Side-chain replacements in a minibinder against a Streptomyces BetI-type repressor protein

The target is a BetI-type transcriptional repressor C-terminal domain-containing protein from Streptomyces.

Target sequence: MAAVCENAVDNLIDLASIRDAAELLDRVRARHGDHARLMAQVWAEAAVSPDLAAQIRAQLAKDQEKVAGLIRQDRYARGLPDSPDCSGVAGALLAMLTGYSQRLAIGQDFDTPAFRQTLQTLLGDAT

Starting binder sequence: MSARELYERYRREAVEELKKKGVKLTPDEIKKLVYFVVFKVYMETVLFGLKVDLEKFAEDLEEDLEEVVEEMAQ

Predicted complex (target, then binder):
Amino acid sequence: MAAVCENAVDNLIDLASIRDAAELLDRVRARHGDHARLMAQVWAEAAVSPDLAAQIRAQLAKDQEKVAGLIRQDRYARGLPDSPDCSGVAGALLAMLTGYSQRLAIGQDFDTPAFRQTLQTLLGDAT
Amino acid sequence: MSARELYERYRREAVEELKKKGVKLTPDEIKKLVYFVVFKVYMETVLFGLKVDLEKFAEDLEEDLEEVVEEMAQ
Repeated sequence: MAAVCENAVDNLIDLASIRDAAELLDRVRARHGDHARLMAQVWAEAAVSPDLAAQIRAQLAKDQEKVAGLIRQDRYARGLPDSPDCSGVAGALLAMLTGYSQRLAIGQDFDTPAFRQTLQTLLGDAT
Repeated sequence: MSARELYERYRREAVEELKKKGVKLTPDEIKKLVYFVVFKVYMETVLFGLKVDLEKFAEDLEEDLEEVVEEMAQ
């Protein structure tokens, strides 16, 4: 419990960083470490354990809602209309960041210009 | 710290918490609990780095752990 709380202190971002693909990828890269390698085992166990899979799915739904809310807040701050696609964008973002993190865990960093641009397009125009 | 060492650290903390609550889980159930905690920590703090109050994050995590332990104890 205490070790988990100590890790939480070091993980702060504000709303502005949800718009910048480079900042998101830098954060994942800087913090992926041994947790990302352990996450590969978590995914493997969830694939064969229905109880764990259900718990993971429920948490992912909560995470998707949090990210969708951040995207919606950012659009509101920019004076843009509400978008029904914010939940879908959040889901796609989570899938892309999760995939990137798992590739880092096996030593493959594919933060290429093409990948970064694709992620940036998903987050909305960085203009 | 290796992924094995990290897992063992989380496992020790989980076992201590279960002991405090008087909850008995099988070794397999403890493994699943530890994996859920790892997932939640990763998603909430490492992967997204969401801005959180440390006390509120700890409270939310304890609530989630109680829910998971309740489900596993059935």

All structures and binding effects described here are computed rather than measured, and they may be mistaken.

In step 1, Phe39→Trp + Leu47→Tyr is predicted to be very harmful to binding. Both positions lie in the binder's second helix, where Phe39 nestles among target Met39, Trp43, Ile56, Gln59 and Leu60, and Leu47 meets target Leu97. The altered binder cannot be placed reliably on the target. The larger rings may overfill these mostly hydrophobic sites, although neither can be blamed individually. The starting design is kept.

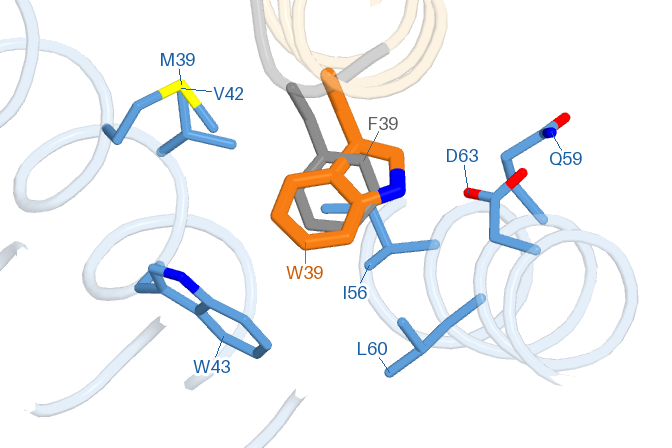
Binder Phe39→Trp, with the old side chain in gray, the new one in orange, and target residues including Met39, Trp43, Ile56 and Leu60 in blue. Only one of the repeated predictions is pictured each time, with dashes for its possible hydrogen bonds; the discussion ignores those that don't recur across predictions.

In step 2, the Met1→Pro + Val46→Ile form of the binder is predicted to grip the target more tightly. The binder's first residue gives up a backbone hydrogen bond to target Asp34, while position 46, in the second helix, moves from target Arg31 to Thr98. The binder shifts, bringing its Phe36 against target Ile56 and its Met43 against target Thr98. Better packing along this helix may outweigh the losses near the amino terminus. Both replacements are carried forward.

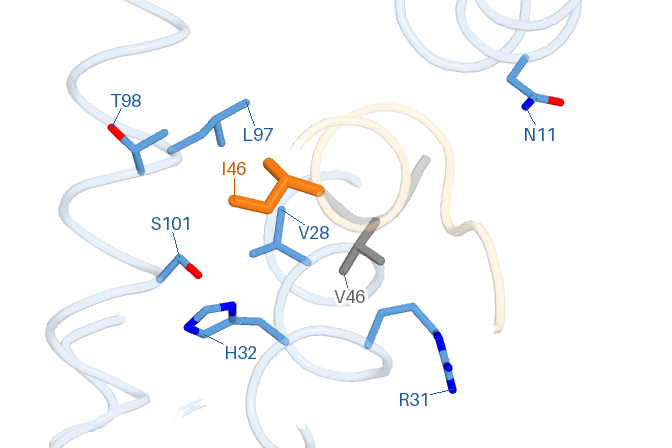
Binder Val46→Ile, with target residues including Val28, Arg31, Leu97 and Thr98.

In step 3, the binder is altered by Arg9→Tyr + Leu47→Lys. Its modelled grip is thereby loosened. Position 9, in the first helix, has no lasting contact in either form. Binder Leu47 rests against target Val67 and Leu94, whereas the lysine instead makes a backbone hydrogen bond to target Asn11, and binder Phe39 parts from target Trp43 as the complex rearranges. A charged side chain probably suits the leucine's hydrophobic patch poorly, though its effect is not isolated. The pair is dropped.

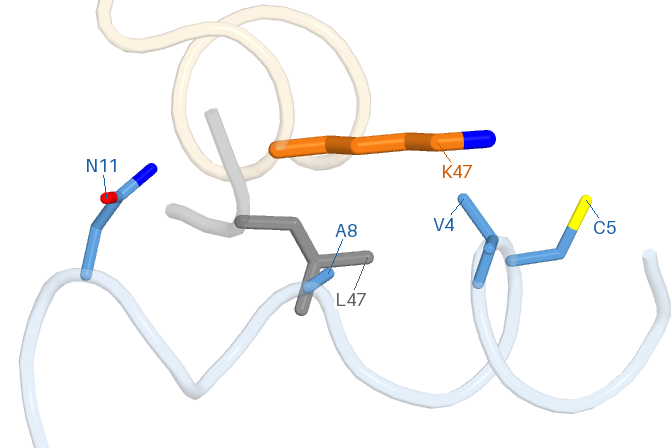
Binder Leu47→Lys, with the old binder overlaid on the new pose beside target Val4, Cys5, Ala8 and Asn11.

If the binder takes on Asp53→Asn, as in step 4, its engagement with the target will likely be preserved. This loop residue grazes target His35 before the change and target Val4 afterward. Its charge appears to matter little at the edge of the interface, and Asp53 stays.

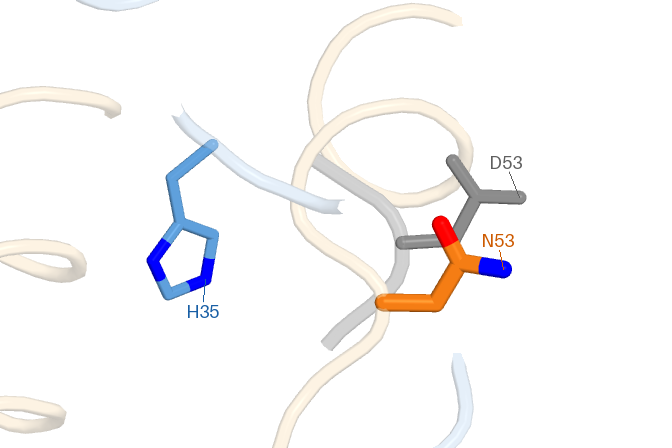
Binder Asp53→Asn, with target His35.

In step 5, Glu44→Ser is computed to be inconsequential for binding. Glu44, in the binder's second helix, only brushes target Lys66, and the shorter serine has no consistent partner. In this arrangement the glutamate seems to offer little that can be lost. The replacement is not adopted.

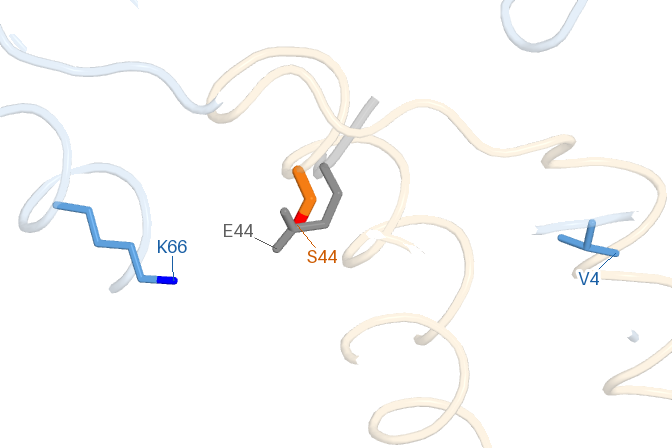
Binder Glu44→Ser, with target Val4 and Lys66.

In step 6, the Leu50→Pro + Glu66→Lys form is expected to grip the target more tightly. Leu50, in the loop after the binder's second helix, makes a backbone hydrogen bond to target Arg31, which the proline only skims. Binder Thr45 and Leu47 gain backbone hydrogen bonds to target Arg31 and Arg27, respectively, and binder Ile46 settles against target Val28. Proline may restrain the loop in a way that seats the helix end. Position 66, in the third helix, stays clear of the target, but an indirect effect of its charge is possible. Both replacements join the best design so far.

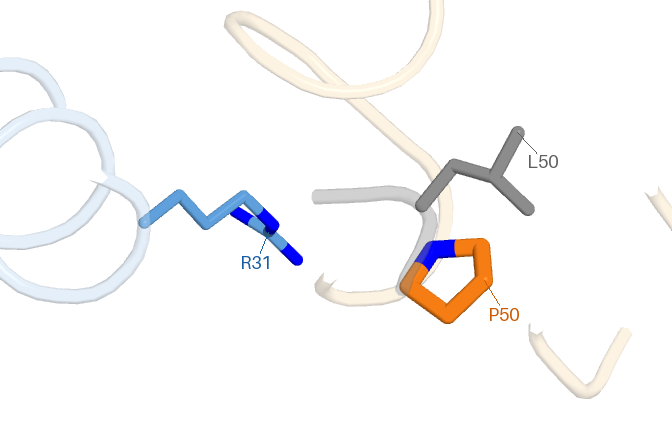
Binder Leu50→Pro, with target Arg31.

In step 7, the binder is altered by Lys40→Asp + Glu55→Gln. Its predicted grip is greatly loosened. Position 40, in the second helix, still lies against target Gln59, while position 55, in the third, goes from packing against target Leu38 to glancing contact with it and Asp34. Charge reversal or weaker packing could contribute, but these small contact changes do not explain so large a loss. Neither replacement is kept.

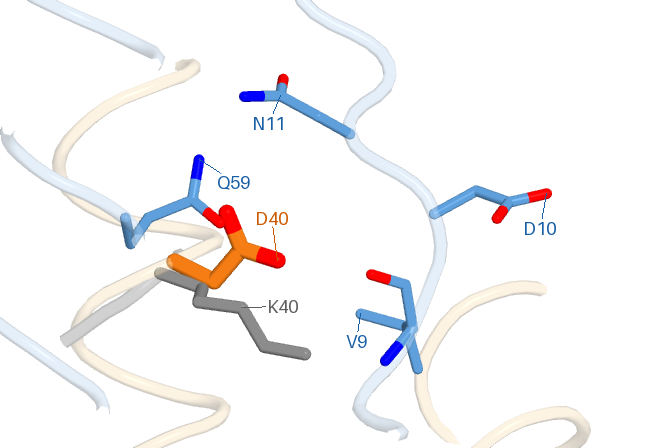
Binder Lys40→Asp, with target Val9, Asp10, Asn11 and Gln59.

If the binder takes on Gly49→Glu + Lys51→Pro, as in step 8, its engagement will likely be severely impaired. Both loop positions keep their contacts with target Arg31, a backbone hydrogen bond from 49 and packing from 51, so the contacts offer no explanation. Losing a flexible glycine and adding a second proline beside binder Pro50 may strain the turn. The pair is discarded.

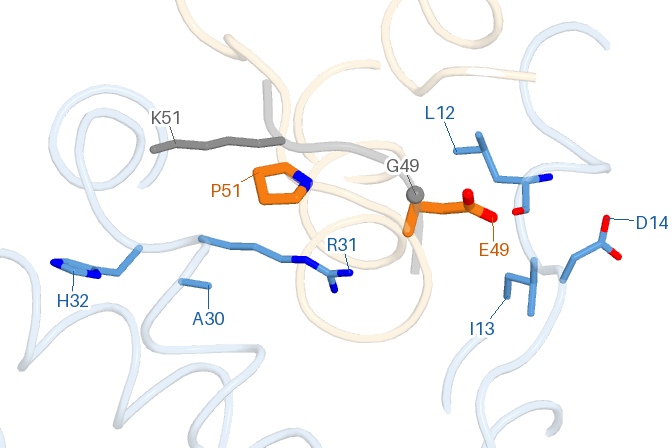
Binder Gly49→Glu + Lys51→Pro, with target residues including Leu12, Asp14 and Arg31.

In step 9, Ile46→Val + Lys51→Pro is predicted to be harmful to binding. Binder position 46 leaves target Val28 for packing and a backbone hydrogen bond with target Arg31, which binder position 51 now scarcely reaches. The binder moves, and its Phe36 loses target Ile56. Either reduced hydrophobic bulk or a stiffer loop could be responsible, and Ile46 and Lys51 remain.

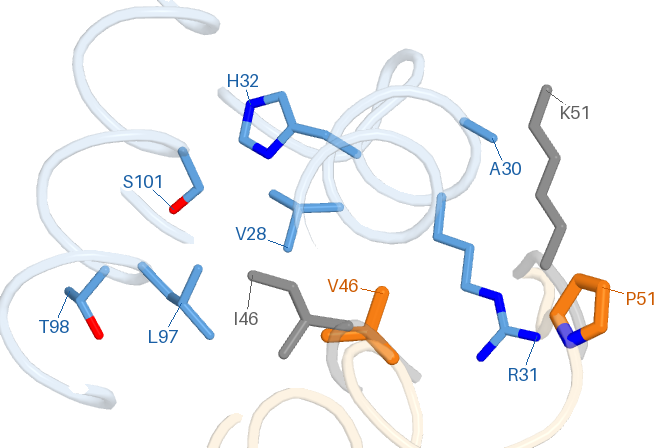
Binder Ile46→Val + Lys51→Pro, with target residues including Val28, Arg31 and Thr98.

In step 10, the Lys32→Met + Glu55→Arg form is modelled as gripping the target far less tightly. Lys32, in the binder's second helix, lies along target Glu45 and hydrogen-bonds to target Ser49. Methionine lacks both the charge and the donor group, and makes only faint contact there. Binder Arg55 likewise has only a marginal hold on target Leu38 in the shifted complex. Loss of the lysine's polar interactions is a plausible cause, although this step shares the removal of Glu55 with step 7. Both replacements are set aside.

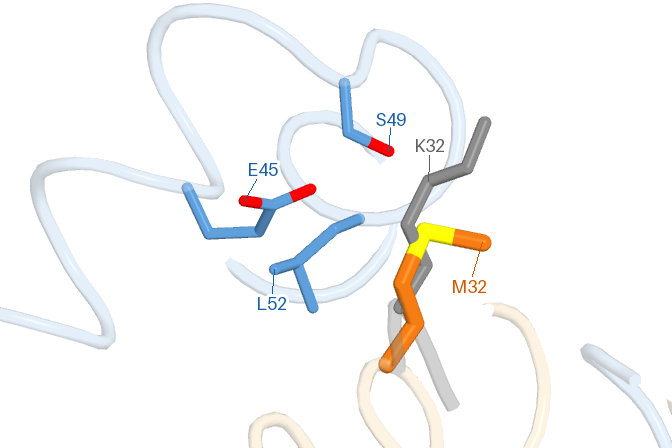
Binder Lys32→Met, with target Glu45, Ser49 and Leu52.

In step 11, the binder is altered by Gly49→Glu alone. Its computed grip is sharply loosened. The backbone hydrogen bond to target Arg31 survives, but the binder repositions, with its Glu17 and Leu18 meeting target Asn7 and Val4. This replacement is thus damaging even without the Pro51 of step 8, perhaps because the turn needs backbone angles that glycine adopts most easily. Gly49 is retained.

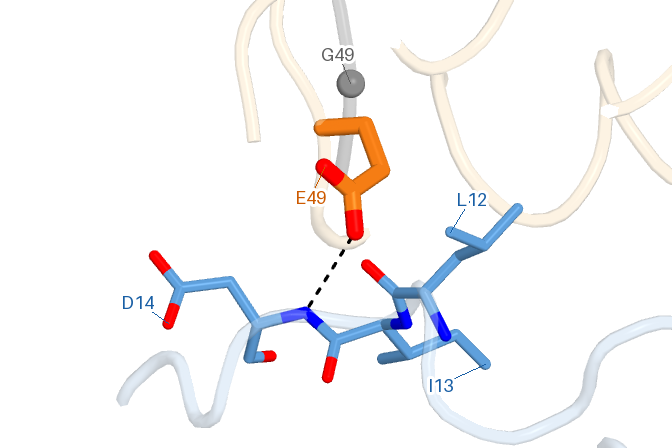
Binder Gly49→Glu, with target Leu12, Ile13 and Asp14.

If the binder takes on Glu62→Tyr, as in step 12, its engagement will likely be preserved. Neither side chain at this third-helix position holds a contact with the target, so the added ring presumably has nothing to pack against. Elsewhere, a backbone hydrogen bond to target Arg31 passes from binder Thr45 to Leu47. The best design so far is unchanged.

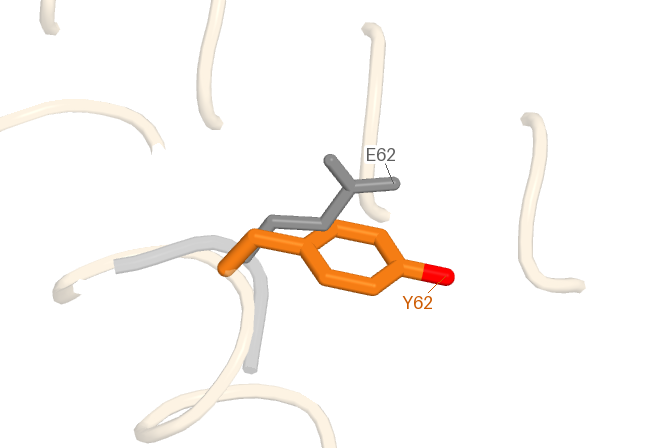
Binder Glu62→Tyr, with no target residue near enough to be drawn.

In step 13, Asp60→Leu is predicted to be beneficial for binding. The aspartate, in the binder's third helix, has no stable partner, whereas leucine packs against target Ala8 and Leu12. Covering these nonpolar residues, a task poorly suited to a carboxylate, probably underlies the gain. The binder also resettles, so that its Ala3 meets target Arg37 and Leu38 and its Leu6 meets target Asp34, while its Phe36 leaves target Ile56 and Gln59. Leu60 is carried forward.

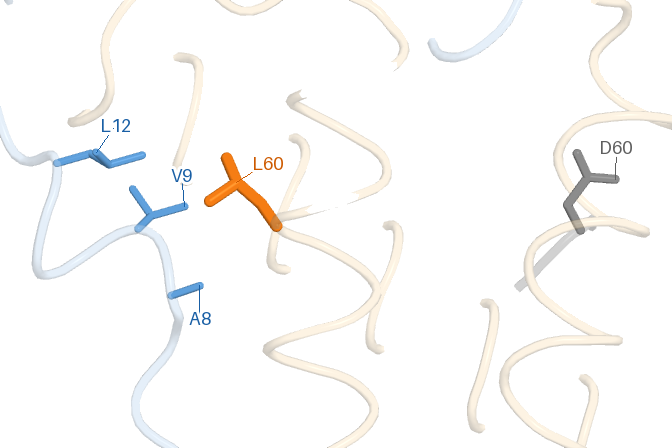
Binder Asp60→Leu, with the old binder overlaid on the new pose beside target Ala8, Val9 and Leu12.

In step 14, the Pro1→Ser + Lys51→Asp form is expected to grip the target about as tightly as the best design so far. Either residue at the binder's amino terminus just grazes target Asp34. In the loop, binder Lys51 leans on target Asp26, while the aspartate lightly touches target Arg27. Both positions seem tolerant, unless their effects cancel, and neither replacement is adopted.

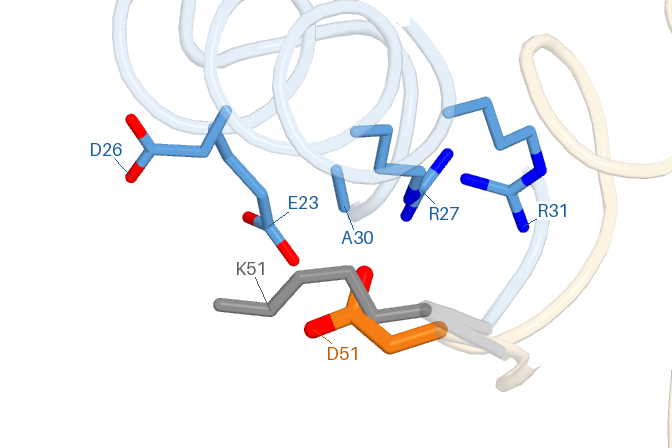
Binder Lys51→Asp, with target residues including Asp26, Arg27 and Arg31.

In step 15, the binder is altered by Glu44→Ser + Glu67→Lys. Its predicted grip is thereby much loosened. By now binder Glu44 hydrogen-bonds to target Asn7 and Gln59 and lies against Val9, and serine trades all this for contact with target Leu12. Binder position 67, in the third helix, loses its slight contact with target Cys5, Glu6 and Asn7, and the complex shifts. The serine tolerated in step 5 may be costly now that the glutamate has partners, but the charge reversal at 67 could also be responsible. Both glutamates stay.

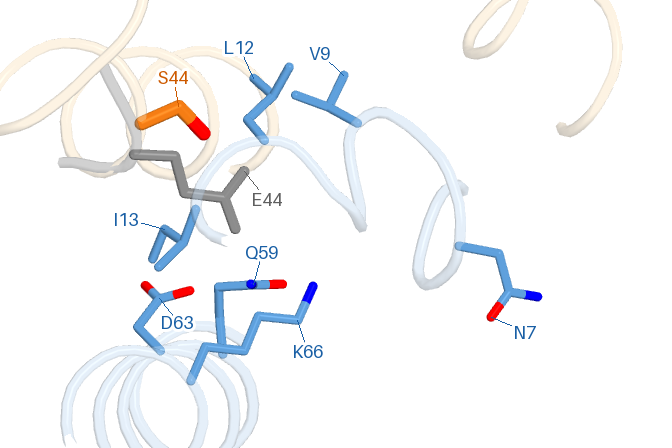
Binder Glu44→Ser, with target residues including Asn7, Val9, Leu12 and Gln59.

If the binder takes on Asp28→Lys + Lys51→Met, as in step 16, its engagement will likely be strongly impaired. Asp28, early in the binder's second helix, sits near the similarly charged target Glu45, yet lysine forms no salt bridge in its place. Binder position 51 moves from target Asp26 to Ala30 and Arg31, and binder Ala3 and Leu6 lose the contacts gained in step 13. The rearrangement may cost more than relieving the repulsion returns. The pair is dropped.

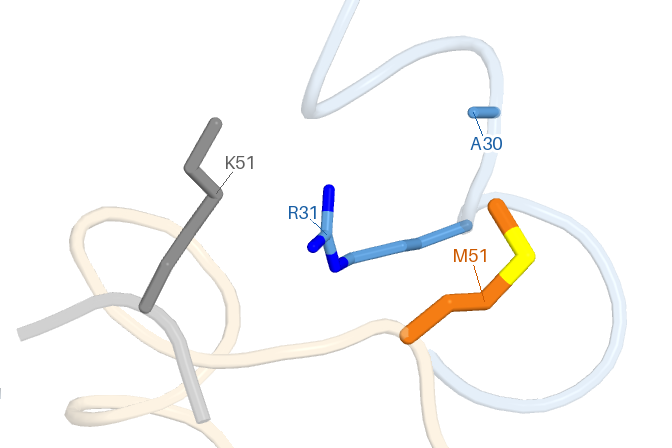
Binder Lys51→Met, with the old binder overlaid on the new pose beside target Ala30 and Arg31.

In step 17, Gly49→Glu, now in the design carrying Leu60, is predicted to be very harmful to binding. The glycine makes a backbone hydrogen bond to target Arg27, whereas glutamate keeps no regular contact. The binder is displaced, and its first helix loses contacts with target Asp34, Arg37 and Leu38. Since the penalty arises whether the backbone bond survives, as in step 11, or breaks, loop geometry is a likelier cause than the bond itself. Gly49 stays.

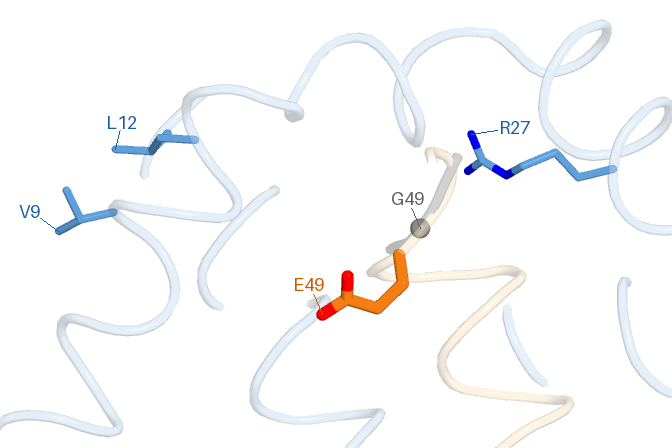
Binder Gly49→Glu, with target Val9, Leu12 and Arg27.

The best design overall is that of step 13, which carries Met1→Pro + Val46→Ile + Leu50→Pro + Asp60→Leu + Glu66→Lys. It is predicted to bind far better than the starting design, and its interface is modelled with confidence.

Final binder sequence: PSARELYERYRREAVEELKKKGVKLTPDEIKKLVYFVVFKVYMETILFGPKVDLEKFAELLEEDLKEVVEEMAQ

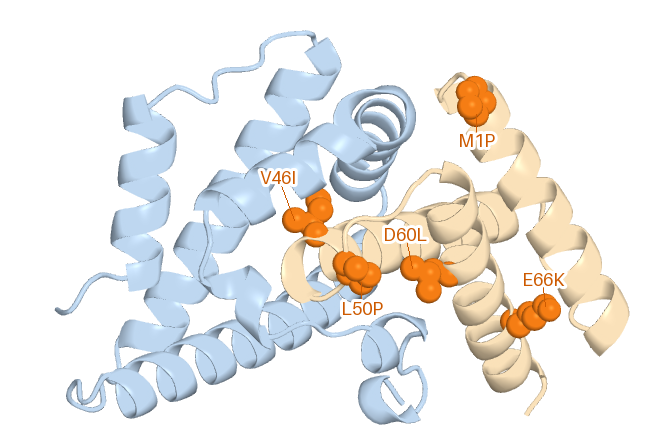
The whole final complex, with the target in pale blue, the binder in pale orange and the side chains that differ from the start as orange spheres.

The predictions favor a binder whose second helix carries the interface with aromatic and aliphatic side chains. Binder Tyr35 covers target Val42 and Leu52, Phe39 fills the site around target Trp43 and Ile56, and Tyr42 hydrogen-bonds to target Ser101. At the helix end, binder Ile46 meets target Val28, while Leu47 and Phe48 together cover target Val67, Leu70 and Leu94. Polar residues border this core, with binder Lys31 and Lys32 pairing with target Glu45 and Asp51, and binder Glu44 bonding to target Asn7 and Gln59. The favored binder continues with Gly49 and Pro50 in the loop, and places a hydrophobic Leu60 against target Ala8 and Leu12, the only gain traced to a single replacement.

The predictions most clearly disfavor glutamate at binder position 49. On the weaker evidence of paired replacements, they also argue against larger rings at 39 and 47, lysine at 47, proline at 51, removal of Lys32 or Glu55, and charge reversal at 28, 40 or 67. The changes tried at binder positions 53 and 62 make little predicted difference.